Q: The target is dihydroneopterin triphosphate 2'-epimerase from Gammaproteobacteria, with this sequence: MSQPDAIIRIKNLRLRTFIGIKEEEIANRQDVVVNVAIHYPADKARDSEDINDALNYRTITKRIISHLENGRFSLLEKLTQDVLNIACEHHWVTYAEVEIDKLHALRYADSVSMTMSWRR

The starting binder is a nanobody, numbered sequentially along its chain: QVQLVETGGGLVQAGGSLRLSCAASGNISSIYVTGWFRQAPGKQRELVAAIFSSGLTYYADSVKGRFTISRDNTKGSVYLQMNSLKPEDTAVYYCAAVLSSPDSEGFGYWGRGTQVTVSS

A model of the two together, with the target as the first chain:
Amino acid sequence: MSQPDAIIRIKNLRLRTFIGIKEEEIANRQDVVVNVAIHYPADKARDSEDINDALNYRTITKRIISHLENGRFSLLEKLTQDVLNIACEHHWVTYAEVEIDKLHALRYADSVSMTMSWRR
Amino acid sequence: QVQLVETGGGLVQAGGSLRLSCAASGNISSIYVTGWFRQAPGKQRELVAAIFSSGLTYYADSVKGRFTISRDNTKGSVYLQMNSLKPEDTAVYYCAAVLSSPDSEGFGYWGRGTQVTVSS
């Protein structure tokens, strides 16, 4: 019988980064909002005796922050893929989903977002 | 640090072509984007084309289909092929760069410019 998944969610992580190809986007950091969901087998967390090998949302969050703050990005697809790769890296992960919002991309909308997912 | 030098400007009849070159020296591997700006007398400087380290390109609407930006990855030189030139393309053309490091916003490295004059 399959085990149920546990889900870690990183909700509404607000960061500033360079995203886009227009002069003003190259020149100025923009607010983005990052949402991550990471699924892993619940029994891995309960049965693990080695906390150093455990899936750690603080480590994942720090890596996402560092990547966006230290980078420049042309396409939202690439930025979203990069964050998805970070989210998927731990060997427990069975599914991950990343959504990244550009808050000021359209005059009359709250945002434009890109969602990407991966499944084992 | 990088230094940028433009060449290839000159006088050309309307409908003609010119090719601008931007030679980069110094730490050229750190360039994230190289752009061509232009400024006519009494007008604001505008970005007309850019090429990113990924190979992605950007063009202003006023030059789409007429101008092509390219890069010689061996020499690190960036070129602007300008076809079907119009008198309104008359301007000083500048090469400018942004480095991949997020130390500052905007294009921080500029050439001295090269004059392009399109006669009717």
């Amino acid at each position: 019988m399959s085990q149920p998944d546990a889900i870690i969610r990183i909700k509404n992580l607000r960061l500033r980064t360079f995203i886009g190809i227009k002069e003003e986007e190259i020149a100025n950091r923009q607010d983005v909002v990052v949402n991550v969901a990471i699924h892993y087998p619940a029994d891995k967390a309960r049965d693990s005796e080695d906390i150093n090998d455990a899936l750690n949302y603080r480590t994942i969050t720090k890596r996402i922050i560092s990547h966006l703050e230290n980078g420049r990005f042309s396409l939202l697809e690439k930025l979203t893929q990069d964050v998805l790769n970070i989210a998927c890296e731990h060997h427990w992960v069975t599914y991950a989903e990343v959504e990244i919002d550009k808050l000021h991309a359209l005059r009359y909308a709250d945002s434009v977002s890109m969602t990407m997912s991966w499944r084992r | 640090q990088v230094q940028l030098v433009e060449t290839g400007g000159g006088l050309v009849q309307a409908g003609g072509s010119l090719r601008l070159s931007c030679a980069a020296s110094g730490n050229i591997s750190s360039i994230y984007v190289t752009g061509w700006f232009r400024q006519a007398p009494g007008k604001q400087r505008e970005l007309v084309a850019a090429i990113f380290s990924s190979g992605l390109t950007y063009y202003a609407d006023s030059v789409k289909g007429r101008f092509t930006i390219s890069r010689d990855n061996t020499k690190g030189s960036v070129y602007l092929q300008m076809n079907s030139l119009k008198p309104e393309d008359t301007a000083v053309y500048y090469c400018a760069a942004v480095l991949s490091s997020p130390d500052s916003e905007g294009f921080g490295y500029w050439g001295r410019g090269t004059q392009v004059t399109v006669s009717s």

A: All structures and outcomes here come from a prediction model rather than measurement, and real binding may differ.

Q: Is predicted binding worse or better with Glu105→Tyr in the binder's CDR3?

A: Worse. Glu105 only grazes the target's Ala27, yet with tyrosine there the model finds no reliable placement for the residue. So light a contact does not explain the loss, though a bulky, uncharged ring may suit a spot near the target's arginines poorly. The starting sequence remains the best design so far.

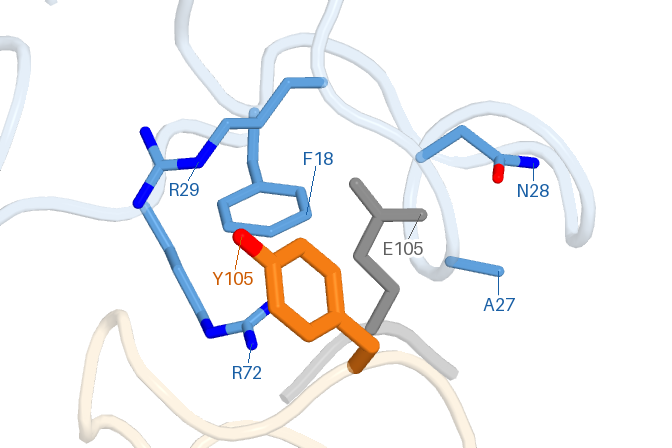
Glu105→Tyr near the target's Ala27, Asn28 and Arg29, with the old side chain gray, the new one orange and target residues blue. In every panel, a dashed line is a polar contact in that particular model; only those that persist from model to model count as bonds in the text.

Q: Is complex formation favoured or disfavoured by Leu56→Ile in CDR2?

A: Neither; predicted formation is essentially unaffected. Both side chains rest against Leu75 in a target loop. They are equal in size and similarly hydrophobic, and this contact seems indifferent to where the chain branches. Leu56 stays.

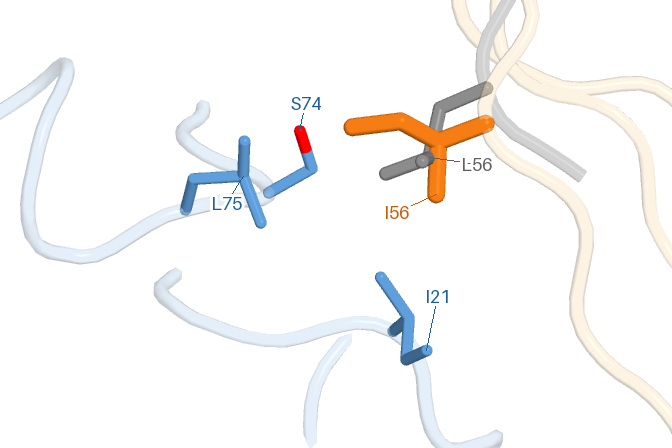
Leu56→Ile with the target's Ile21, Ser74 and Leu75.

Q: What's the binding verdict on Tyr32→Phe in CDR1 together with Tyr58→Asn in CDR2?

A: Favourable: stronger predicted binding. Tyr32 lies against the target's Arg72 and hydrogen-bonds to the backbone of Ser74. Phenylalanine gives up that bond but touches both Arg72 and Phe73. Asn58 keeps the tyrosine's contact with the target's Ile21 and adds a hydrogen bond to its backbone.

Either substitution could account for the gain. Both are carried forward into the new best design so far.

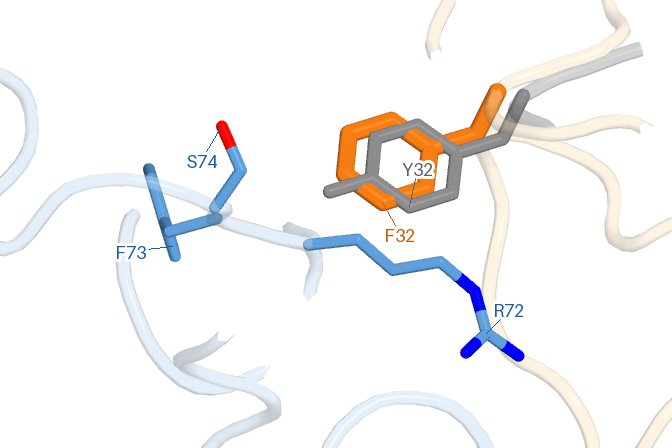
Tyr32→Phe beside the target's Arg72, Phe73 and Ser74.

Q: In your view, do Leu99→Tyr and Phe107→Tyr, both in CDR3, push affinity up or down?

A: Down, in the prediction. Position 99 keeps its backbone hydrogen bond to the target's Arg72. Phe107 sits against Ile26 in a target helix, whereas Tyr107 hardly reaches it. The binder's framework residue Leu47 also loses a backbone hydrogen bond to the target's Glu23.

Weaker hydrophobic packing on Ile26 is a plausible cause, but this step cannot separate the substitutions. Neither is kept.

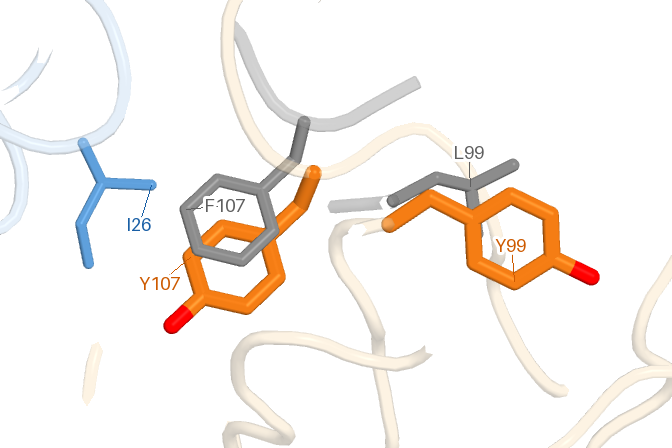
Leu99→Tyr and Phe107→Tyr with the target's Ile26.

Q: How does Pro102→Val in CDR3 alter the way the binder recognises the target?

A: Predicted recognition improves. Proline touches the target's Asn70, while valine also reaches Phe18 and Gly71. Next door, the binder's Ser101 regains a backbone hydrogen bond to Arg72 that the starting design has. Removing proline's ring may let the loop settle with a small hydrophobic side chain against Phe18. Val102 joins the best design so far.

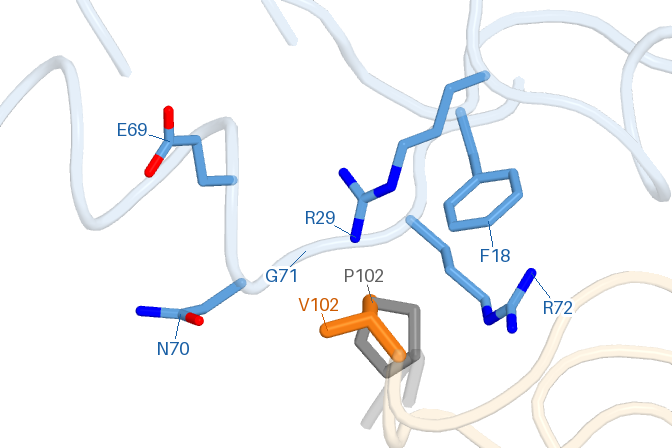
Pro102→Val among the target's Phe18, Asn70, Gly71 and Arg72.

Q: After Asn58→Phe in CDR2, does the binder hold the target more or less avidly?

A: Less avidly, the model suggests. Phenylalanine lies against the target's Ile21 and Lys22, but it cannot make asparagine's hydrogen bond to the Ile21 backbone. That polar link appears to be worth more than the added packing, so Asn58 stays.

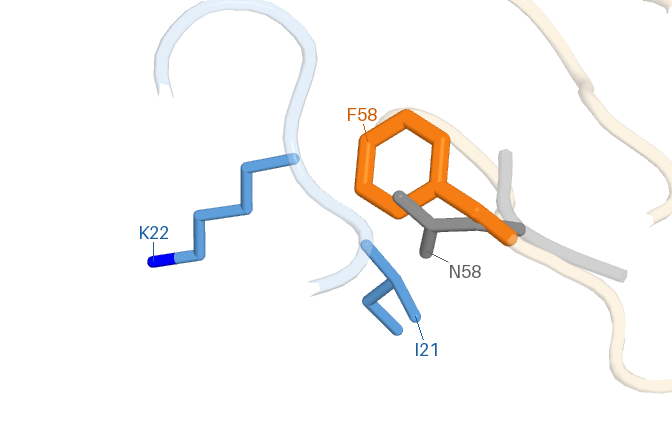
Asn58→Phe next to the target's Ile21 and Lys22.

Q: Is binding expected to be worse or better with Ser101→Trp in CDR3?

A: Much worse. The backbone hydrogen bond from position 101 to the target's Arg72 disappears, and tryptophan merely brushes Asn70 and Arg72. The binder's Val102 picks up contact with Arg72, which does not compensate. The large ring probably disturbs the loop shape that the backbone bond needs. Ser101 is retained.

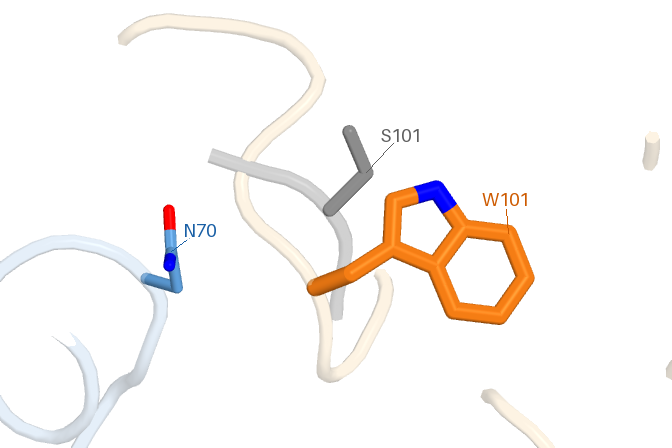
Ser101→Trp near the target's Asn70.

Q: Is complex formation favoured or disfavoured by Phe32→Leu in CDR1?

A: Strongly disfavoured, by prediction. Phe32 rests against the target's Arg72 and Phe73, while the leucine variant has no dependable modelled position. Leucine is hydrophobic too, so the likely missing feature is the flat aromatic face, which suits both arginine and another ring. Phe32 stays.

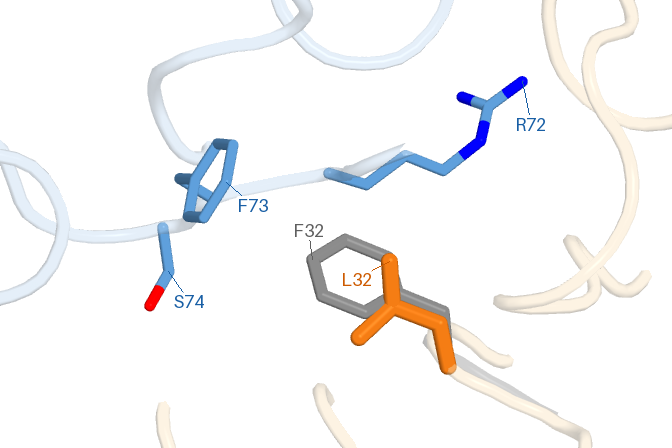
Phe32→Leu with the target's Arg72, Phe73 and Ser74.

Q: What's the verdict on Leu99→Ile in CDR3?

A: Indifferent: no real change in predicted binding. Both residues hydrogen-bond to the target's Arg72 through their backbone, which may be why the side chain's shape matters little. The binder's Leu47 loses its backbone bond to Glu23 here as well, at no evident cost, so that loss alone is unlikely to explain the earlier tyrosine pair. Leu99 remains.

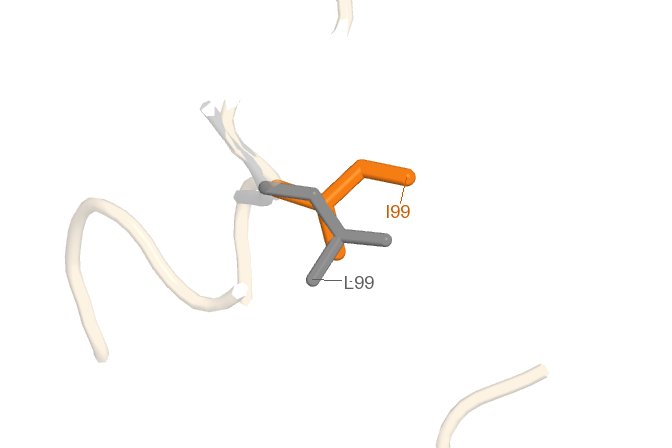
Leu99→Ile, with no target residue close enough to be drawn.

Q: Would you say Phe32→Met and Val33→Trp, neighbours in CDR1, push affinity up or down?

A: Sharply down, according to the model. Phe32 contacts the target's Arg72 and Phe73, and Val33 contacts Ile26, but neither replacement can be placed with confidence. Methionine lacks a ring, as leucine does, and tryptophan may be too large for valine's space. Either could be responsible, and both are dropped.

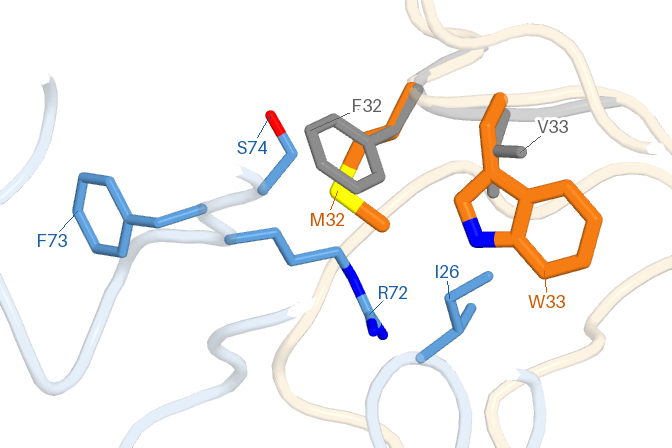
Phe32→Met and Val33→Trp, laid onto the earlier design's pose, with the target's Ile26, Arg72, Phe73 and Ser74.

Q: How does Phe52→Leu in CDR2 alter recognition of the target?

A: Predicted recognition worsens greatly. Phe52 spans the target's Ile21, Ile26 and Ser74, and the smaller leucine no longer reaches Ile26. Elsewhere, the binder's Phe37 loses its packing against Glu23, Leu47 its backbone bond to Glu23, and Asn58 its bond to Ile21. The ring seems to seat this whole side of the interface, and it is kept.

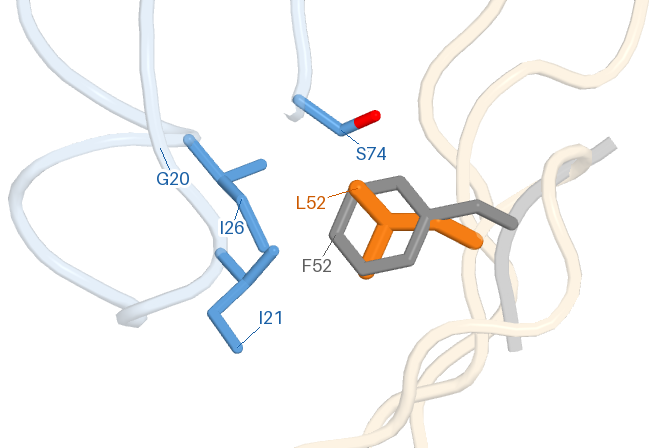
Phe52→Leu among the target's Ile21, Ile26 and Ser74.

Q: With Phe52→Lys instead, does the binder bind more or less avidly?

A: Far less avidly, it is predicted. The ring's contacts with the target's Ile21, Ile26 and Ser74 give way to an arrangement the model cannot settle on. A flexible, charged side chain is presumably a poor match for a patch formed largely by isoleucines. Phe52 again stays.

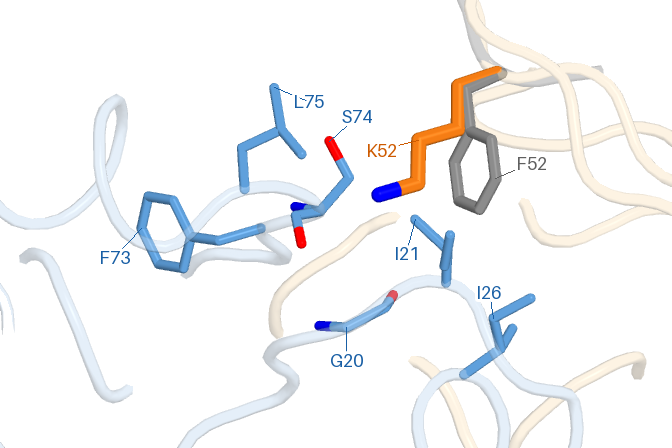
Phe52→Lys, laid onto the earlier design's pose, with the target's Ile21, Ile26 and Ser74.

Q: Is modelled binding worse or better with Phe107→Trp in CDR3?

A: Much better. Tryptophan keeps the contact with the target's Ile26 and adds a hydrogen bond to the backbone of Glu23, which its ring NH can donate and phenylalanine cannot. The binder's Val98 now touches Ile26 too, the backbone of Val102 bonds to the target's Arg29, and Glu105 bonds to the Arg29 backbone.

Anchoring this end of CDR3 may bring the rest of the loop into register. Trp107 becomes part of the best design so far.

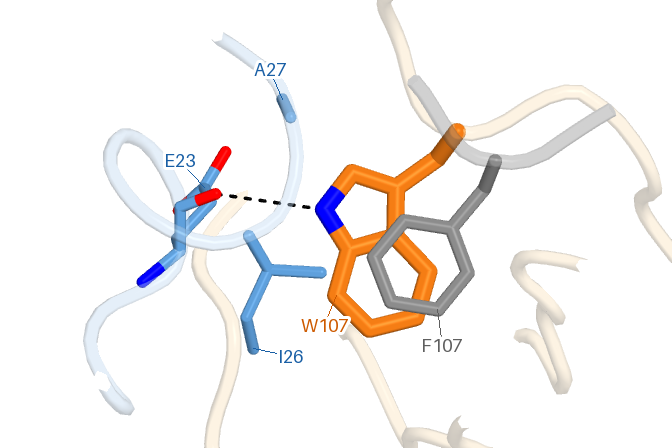
Phe107→Trp against the target's Glu23, Ile26 and Ala27.

Q: Is complex formation favoured or disfavoured by Val33→Ile in CDR1 plus Gly106→Ser in CDR3?

A: Heavily disfavoured in the prediction. Ile33 still touches the target's Ile26. Gly106 makes a backbone-to-backbone hydrogen bond with Ala27, whereas serine packs against Ala27 and bonds to Arg72 and the Ile26 backbone. The binder shifts, however, losing the Phe37 packing and Leu47 bond to Glu23, along with Val98's contact with Ile26.

Added bulk at either position might cause that shift, which the new bonds do not offset. Neither substitution is kept.

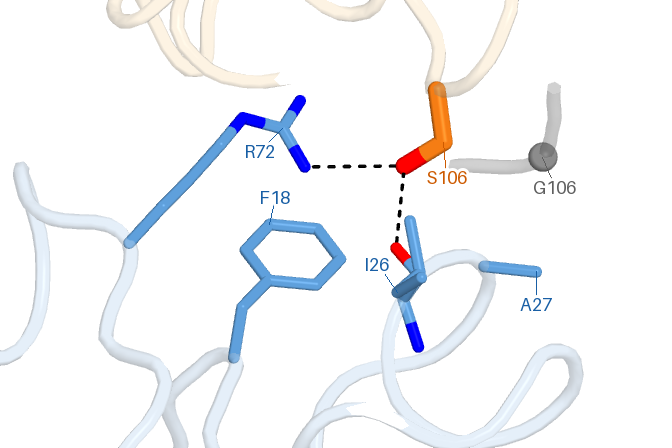
Gly106→Ser with the target's Ile26, Ala27 and Arg72.

Q: What's the binding verdict on Asn58→Tyr in CDR2 with Val102→Arg in CDR3?

A: Very unfavourable: much weaker predicted binding. Asn58 bonds to the target's Ile21, and Val102 nestles against Phe18, Asn70 and Gly71 while bonding to Arg29. Neither new residue has a reliable position. An aromatic ring at 58 has already fared worse, and Arg102 could be repelled by the target's Arg29 and Arg72, but their shares are unknown. Both are discarded.

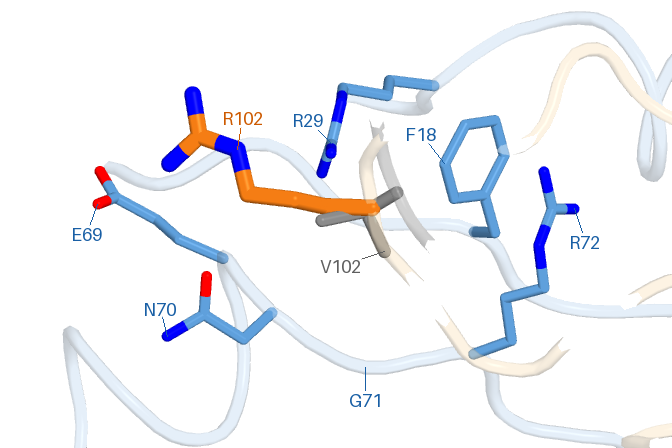
Val102→Arg among the target's Phe18, Arg29, Asn70 and Arg72.

Q: Do you expect Ser100→Arg and Val102→Pro, both in CDR3, to push affinity up or down?

A: Down, the model indicates. Ser100 only skims the target's Arg72, and arginine makes similarly faint contact with Asn70, Gly71 and Arg72. Pro102 touches Phe18, Asn70 and Arg72 but, lacking a backbone NH, cannot donate a hydrogen bond, and the bond to Arg29 goes. Also lost are the binder's Ser101 bond to Arg72, Glu105 salt bridge with Arg29 and Trp107 bond to Glu23.

This fits valine's earlier advantage over proline, though Arg100 may contribute. Neither is carried forward.

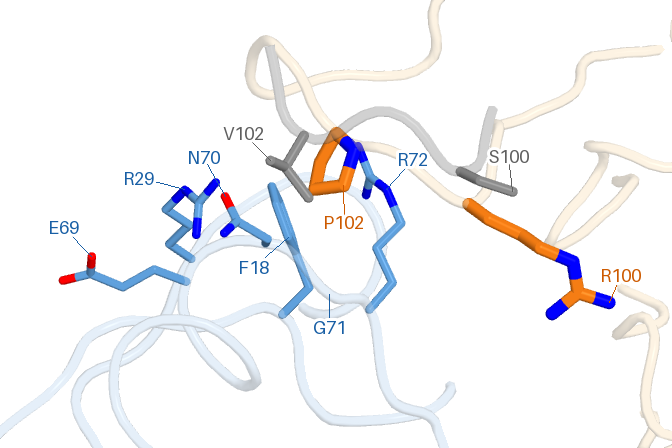
Val102→Pro and Ser100→Arg near the target's Phe18, Arg29, Asn70 and Arg72.

Q: Which design is best overall?

A: The one carrying Tyr32→Phe, Tyr58→Asn, Pro102→Val and Phe107→Trp. It is predicted to bind far better than the starting design, with a confidently modelled interface.

Its sequence is: QVQLVETGGGLVQAGGSLRLSCAASGNISSIFVTGWFRQAPGKQRELVAAIFSSGLTNYADSVKGRFTISRDNTKGSVYLQMNSLKPEDTAVYYCAAVLSSVDSEGWGYWGRGTQVTVSS

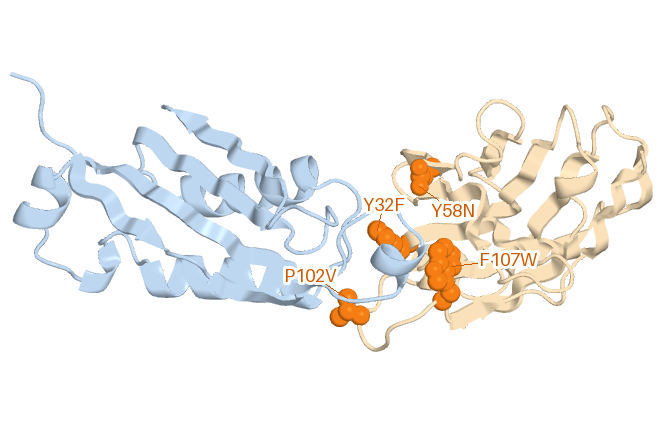
The whole final complex, with the target pale blue, the binder pale orange and the side chains that differ from the start as orange spheres.

Q: What does this target want from a binder?

A: The predictions favour aromatic rings at three binder positions: Phe32 against the target's Arg72 and Phe73, Phe52 across Ile21 and Ile26, and Trp107 on Ile26, bonding to the Glu23 backbone. Position 58 does best with asparagine, which can bond to the Ile21 backbone. The framework's Phe37 and Leu47 rest against Glu23.

In CDR3, they favour a loop whose backbone can reach the target's Arg72 from positions 99, 101 and 104, with a compact Val102 against Phe18 and an acidic Glu105 paired with Arg29. Positions 56 and 99 accept leucine or isoleucine.

They argue against non-aromatic replacements at 32 or 52, large rings at 58, 101 or 105, and proline at 102. Enlarging Val33 or Gly106 and adding arginine at 100 or 102 also look risky, although those substitutions appear only in pairs.